The target is dihydrofolate reductase from Opitutae: MTRPEGEKPRGFPCVPQISRFSETLMPKPLHLIVACAENRVIGRGGQLPWHIPEDTKHFHAATAGQIVVLGRVCFETWPRVALDGRRAVVITRKTTLARDGVKIAATLVDALTVAETLPGKIMICGGERIYAETLALAEATGRAMILHLTLIHAEVPGDTFMPEWRHLAWRETARRESADDNFRYTFLTLER

The starting design is a 64-residue minibinder: RLPFTEEDKADYAAVMAEQDRMQAEADAETEGLDGGEKRERLVDLMVEQDDMLWAFNQRRIARR

In silico complex, binder last:
């Protein structure tokens, strides 16, 4: 079974030999990181509909030193995104948002092309449209995915959702259950 | 998303200034620490700063 060939320079498919270096190497896995409720809510009015400091710590620990790929709305609510070694790639047409530690790309595909050139894991940080496009792209291309999911064991009101994800063929590689005064939740790592 | 009023803007600016002060203090505290220890302290700082933003947003909503 052949590996996806994406936007790489053209190889030599009729030649019976080892695949060429960067044109045929597997791209980096896509790490998605998200907290969602049992009803798949991830946001309300542009903000999280919960305040769970343990999840905040989990999120910052996972993204520190990495490449973070996110939409404009998420970027505008994260003023310190480029700190602690993070390299942001913001999906937007507003090129004036560029600054030290922040690169701009017009599309998910362009953002991932930029992210492949940077050190670190590619961490997809949302929002809803970006998660949906990422799942679709990874399924279409066979690209490896790791889903870092905080599942909040409640149904909450909201207007922004994680795409349906449960039907995909995931392999659970880690699980940690926890709670605070307001919520019970599980940190899951799912791979495919 | 609710737009910022003039009171919201002043409140936000004060929050950002305090976060800047907290960042400078943490940078000084972590000078010379190994990368792992520094990262751990700075992650805790980010949690504190996020708590401040959450509180700001609650105040902003309550002002309506």
């Amino acid at each position: 079974m052949t590996r996806p060939e994406g936007e790489k320079p053209r190889g030599f498919p009729c030649v019976p030999q080892i695949s060429r270096f960067s044109e045929t190497l597997m791209p980096k896995p896509l790490h998605l990181i998200v907290a969602c409720a049992e009803n798949r809510v991830i946001g309300r009015g542009g903000q999280l509909p919960w305040h769970i400091p343990e999840d905040t710590k989990h999120f910052h620990a996972a993204t520190a030193g990495q490449i973070v790929v996110l939409g404009r709305v998420c970027f505008e609510t994260w003023p310190r995104v480029a700190l602690d070694g993070r390299r942001a790639v913001v999906i937007t047409r507003k090129t004036t948002l560029a600054r030290d530690g922040v690169k701009i790309a017009a599309t998910l595909v362009d953002a991932l092309t930029v992210a492949e050139t940077l050190p670190g894991k590619i961490m997809i940080c949302g929002g809803e449209r970006i998660y949906a496009e990422t799942l679709a792209l990874a399924e279409a291309t066979g690209r490896a995915m790791i889903l870092h999911l905080t599942l909040i064991h409640a149904e909450v009101p909201g207007d922004t959702f994680m795409p349906e994800w449960r039907h995909l063929a995931w392999r659970e590689t880690a699980r940690r259950e926890s709670a605070d005064d307001n919520f019970r939740y599980t940190f899951l790592t799912l791979e495919r | 998303r609710l737009p910022f009023t003039e009171e919201d803007k002043a409140d936000y600016a004060a929050v950002m200034a305090e976060q800047d002060r907290m960042q400078a203090e943490a940078d000084a505290e972590t000078e010379g620490l190994d990368g792992g220890e520094k990262r751990e302290r700075l992650v805790d700082l980010m949690v504190e700063q996020d708590d401040m933003l959450w509180a700001f947003n609650q105040r902003r909503i309550a002002r309506r």

The binder meets the target with two helices. Its second helix runs along target residues Thr56, Lys57, His60 and Ala61, reaching Ala64 and Asp84 at one end and Gln47 and His51 at the other. Its first helix faces a target loop bearing Pro79 and Arg80. The structures and binding effects described here may be plausible, but all are computed, not measured. Each variant is compared with its parent, the best design up to that point.

## Variant 1: Val43

Binder Val43 rests against target Lys57, His60 and Ala61. What does isoleucine in its place do?

Predicted affinity is higher, and this variant becomes the parent. Ile43 touches Lys57 and Ala61, though no longer His60. Binder Arg39 gains a hydrogen bond to the Ala61 backbone, and binder Gln23 gains one to target Arg80. The extra carbon probably fills this spot better.

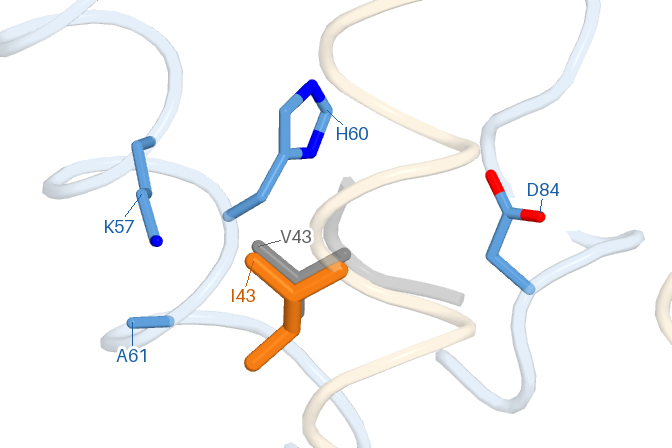
Isoleucine (orange) in place of Val43 (gray), with target Lys57, His60, Ala61 and Asp84 in blue. Here and below, any dashes link polar atoms that lie close in one sampled model; the text goes by what most predictions agree on, which may be fewer bonds.

## Variant 2: Gln23 and Asp50

Binder Gln23 hydrogen-bonds to target Arg80, while binder Asp50 lies against target Thr56 and hydrogen-bonds to His60. What follows from isoleucine in place of Gln23 and leucine in place of Asp50?

Predicted affinity is much lower, and the binder cannot be placed reliably. Neither new side chain can form hydrogen bonds, a likely cause, but their effects cannot be separated.

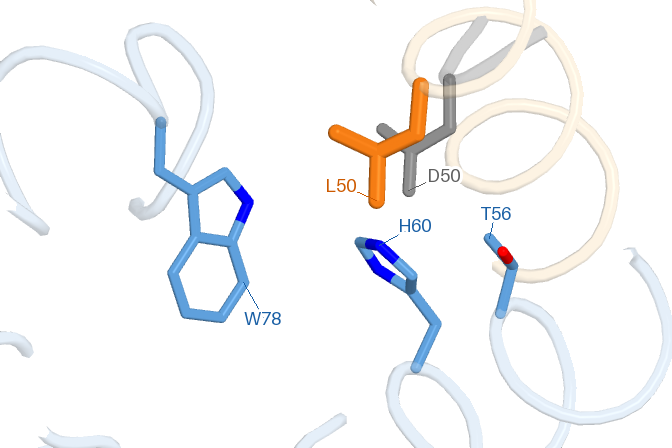
Leucine in place of Asp50, with target Thr56, His60 and Trp78.

## Variant 3: Leu42

In the parent, Leu42 has no consistent contact with the target. How does phenylalanine fare in its place?

The variant has lower predicted affinity. Phe42 reaches target Asp84, but among other shifts, binder Met16 leaves target Pro79 and binder Gln23 loses its bond to Arg80. Accommodating the ring may disturb the first helix's fit.

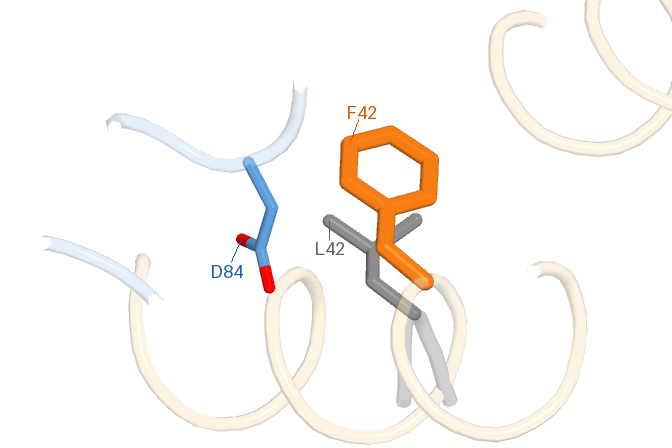
Phenylalanine in place of Leu42, with target Asp84.

## Variant 4: Tyr12 and Asp50

Binder Tyr12 grazes target Pro79, and binder Asp50 contacts target Thr56 and His60. What happens with phenylalanine in place of Tyr12 and proline in place of Asp50?

Predicted affinity is far lower, with no trustworthy model of the complex. Proline removes the hydrogen bond to His60 and tends to break helices, making it the likelier culprit, although neither mutation is tested alone.

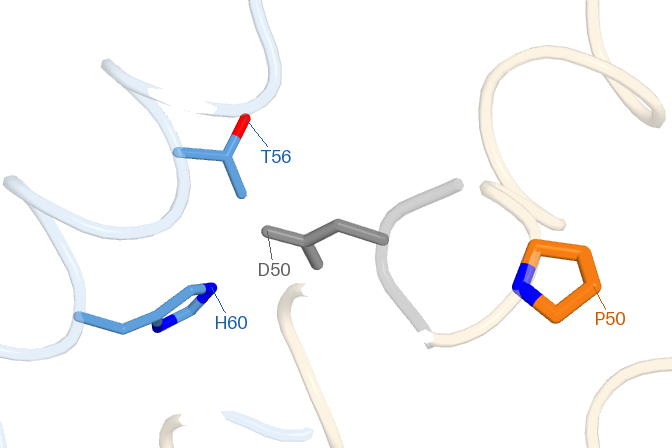
Proline in place of Asp50, overlaid on the parent's pose, with target Thr56 and His60.

## Variant 5: Gln19

Binder Gln19 lies against target Arg80. Does methionine in its place change anything?

It lowers predicted affinity. Met19 still touches Arg80, but binder Gln49 loses contact with that arginine, as does binder Arg1 with target Thr77. A polar amide may suit this charged neighbor better than a nonpolar chain does.

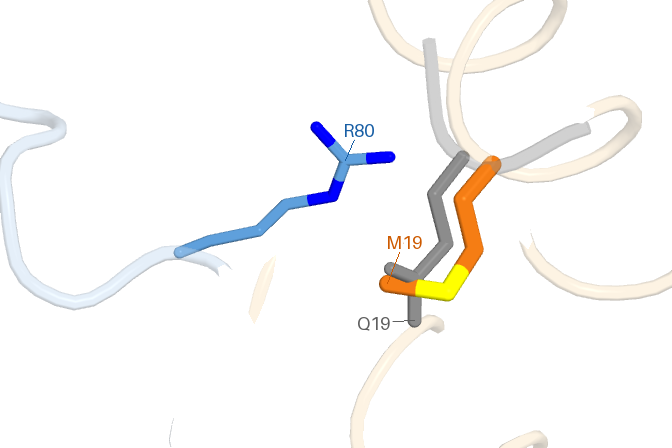
Methionine in place of Gln19, with target Arg80.

## Variant 6: Val47 and Gln49

Binder Val47 sits against target Thr56 and Lys57, and binder Gln49 against target Arg80. What comes of phenylalanine in place of Val47 and arginine in place of Gln49?

The pair gives much lower predicted affinity and leaves the binding position uncertain. The ring may crowd the target helix, the new arginine may repel Arg80, or both.

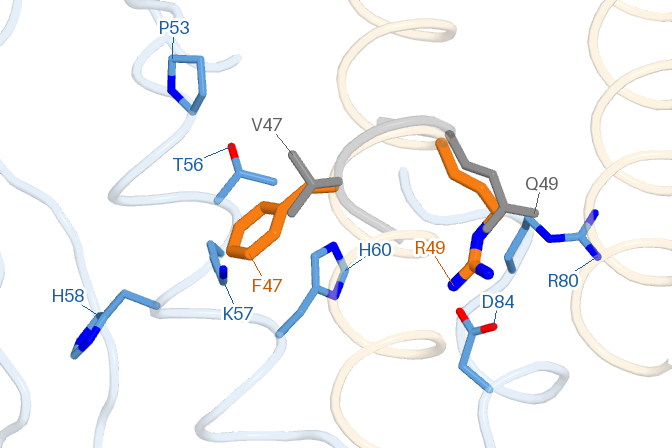
Phenylalanine in place of Val47 and arginine in place of Gln49, overlaid on the parent's pose, with target residues including Thr56, Lys57 and Arg80.

## Variant 7: Met46

Binder Met46 touches target His60 and Asp84. What is the effect of phenylalanine in its place?

Predicted affinity is far lower. Phe46 keeps His60 but loses Asp84, and although some contacts form elsewhere, the hydrogen bonds from binder Gln23 and Arg39 disappear. Flexible methionine probably fits a space that a rigid ring cannot.

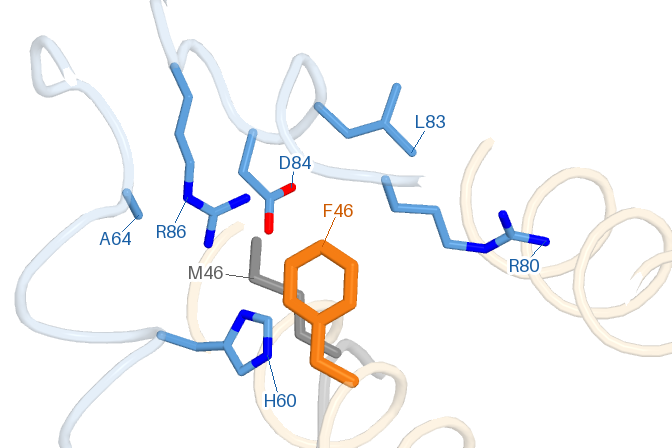
Phenylalanine in place of Met46, with target residues including His60, Leu83, Asp84 and Arg86.

## Variant 8: Gln19

How does the design respond to isoleucine in place of Gln19, which leans on target Arg80?

Its predicted affinity is much lower. Ile19 stays against Arg80, but the contacts lost with methionine go again, and binder Trp54 also parts from target Trp50. Both nonpolar replacements do poorly, suggesting that polarity matters, and branching near the backbone may add a further cost.

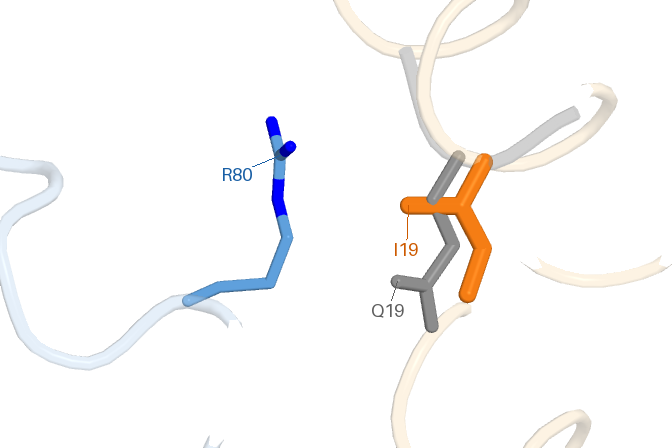
Isoleucine in place of Gln19, with target Arg80.

## Variant 9: Gln23

Binder Gln23 makes a hydrogen bond to target Arg80. What if tyrosine takes its place?

Predicted affinity is about the same, so the parent stays. Tyr23 trades that bond for contact with target Leu83, while binder Gln19 and the backbone of binder Met16 gain hydrogen bonds to Arg80. Gains and losses appear to cancel.

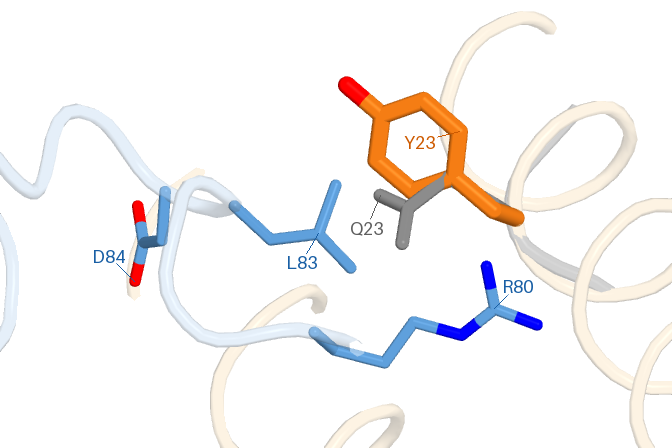
Tyrosine in place of Gln23, with target Arg80, Leu83 and Asp84.

## Variant 10: Lys38 and Leu42

Neither Lys38 nor Leu42 of the binder touches the target consistently. What results from arginine in place of Lys38 together with phenylalanine in place of Leu42?

Predicted affinity is higher, and both mutations pass into the new parent. Phe42 lies against target Leu83 and Asp84. Binder Gln23 moves from target Arg80 to Leu83, while binder Gln19 and the Met16 backbone hydrogen-bond to Arg80.

Phe42 alone lowers predicted affinity, so Arg38 makes the difference in this pairing. It has no stable target contact itself, however, and the contacts do not show how it helps.

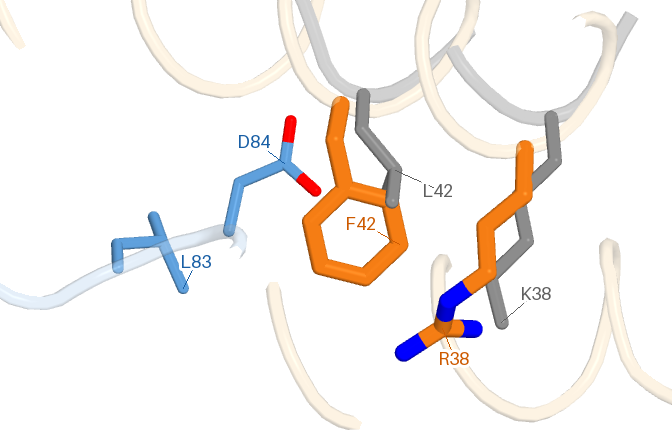
Arginine in place of Lys38 and phenylalanine in place of Leu42, with target Leu83 and Asp84.

## Variant 11: Gln23

Binder Gln23 now rests on target Leu83. What does glutamate in its place bring?

It brings higher predicted affinity and is carried forward. Glu23 keeps the Leu83 contact and forms a salt bridge with target Arg80. Binder Arg38 also pairs with target Asp84, and binder Arg39 and Ile43 engage target Ala64. Since glutamate and glutamine are similar in shape, the negative charge probably explains the gain.

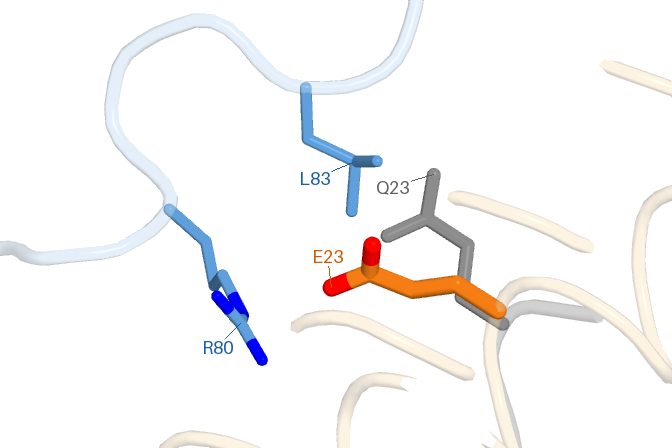
Glutamate in place of Gln23, with target Arg80 and Leu83.

## Variant 12: Phe42

Binder Phe42 contacts target Leu83 and Asp84. How does isoleucine in its place compare?

With isoleucine, predicted affinity is lower. Ile42 touches only Asp84, and the Arg38 salt bridge and both contacts with target Ala64 are lost. In this parent, the larger ring seems to reach Leu83 and steady its own neighbors.

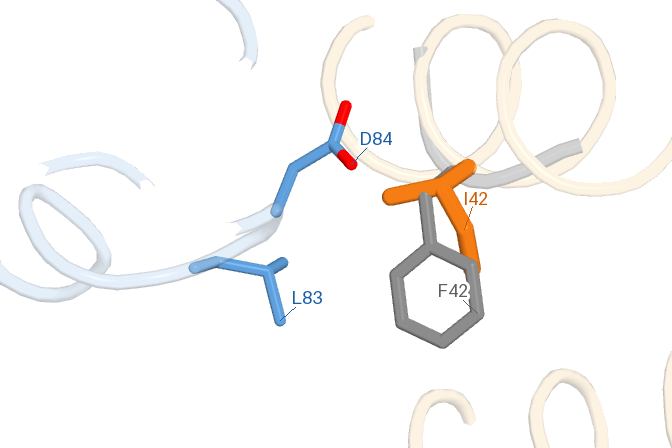
Isoleucine in place of Phe42, with target Leu83 and Asp84.

## Variant 13: Asn57

Binder Asn57 hydrogen-bonds to target Gln47. What happens with glutamine in its place?

Predicted affinity is essentially unchanged, and the parent is kept. Gln57 touches Gln47 without the hydrogen bond, which suggests that this peripheral bond contributes little.

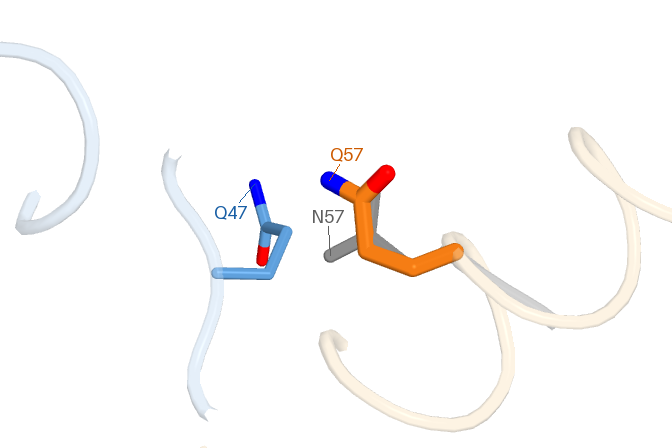
Glutamine in place of Asn57, with target Gln47.

## Variant 14: Tyr12

Binder Tyr12 only brushes target Pro79. What does leucine in its place do?

It leaves predicted affinity far lower. Leu12 has no lasting target contact, and binder Arg39 and Ile43 both lose target Ala64. The faint Pro79 contact hardly explains so large a drop; the ring may instead help hold the binder's helices in position.

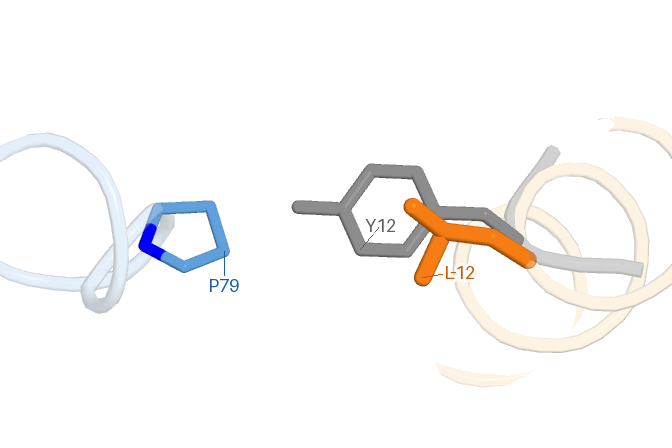
Leucine in place of Tyr12, with target Pro79.

## Variant 15: Asp51

Binder Asp51 forms a hydrogen bond with target His51. How does serine fare in its place?

Predicted affinity stays about level, so Asp51 remains. Ser51 also hydrogen-bonds to His51, implying that a negative charge is not essential here.

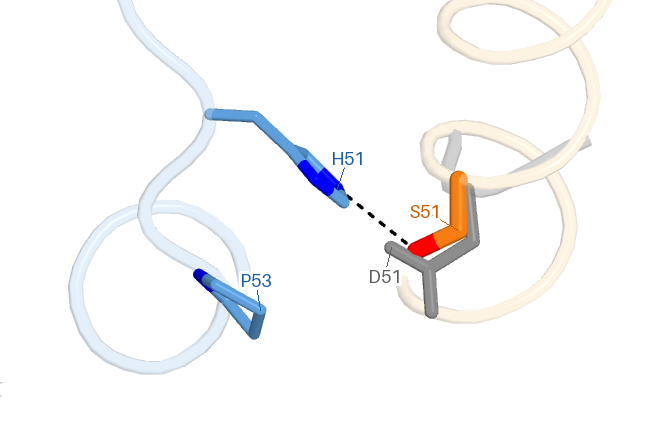
Serine in place of Asp51, with target His51 and Pro53.

## The resulting design

The best design overall is variant 11, with arginine in place of Lys38, phenylalanine in place of Leu42, isoleucine in place of Val43 and glutamate in place of Gln23. Its predicted affinity is far higher than the starting design's, and its interface is modelled with confidence.

Its sequence is: RLPFTEEDKADYAAVMAEQDRMEAEADAETEGLDGGERRERFIDLMVEQDDMLWAFNQRRIARR

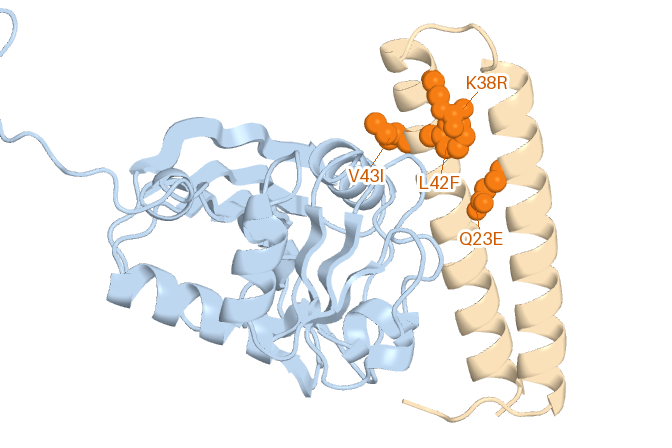
The whole final complex, with the target pale blue, the binder pale orange and the side chains that differ from the start as orange spheres.

## What this target wants

Against the target helix from Thr56 to Ala61, the predictions favor aliphatic or flexible nonpolar side chains on the binder, namely Ile43, Met46 and Val47, beside Asp50 as a hydrogen-bond partner for target His60. Around target Arg80 they favor polar and acidic binder residues: Gln19, Glu23 and the unvaried Asp20. At target Leu83 and Asp84 they favor binder Phe42, provided Arg38 accompanies it. Binder positions 51 and 57 tolerate the polar alternatives tried.

The predictions argue against an aromatic ring at binder position 46, nonpolar residues at 19, and leucine in place of Tyr12, despite that tyrosine's scant target contact. Leucine or proline at 50, phenylalanine at 47 and arginine at 49 also look risky, although each is tested only alongside another mutation.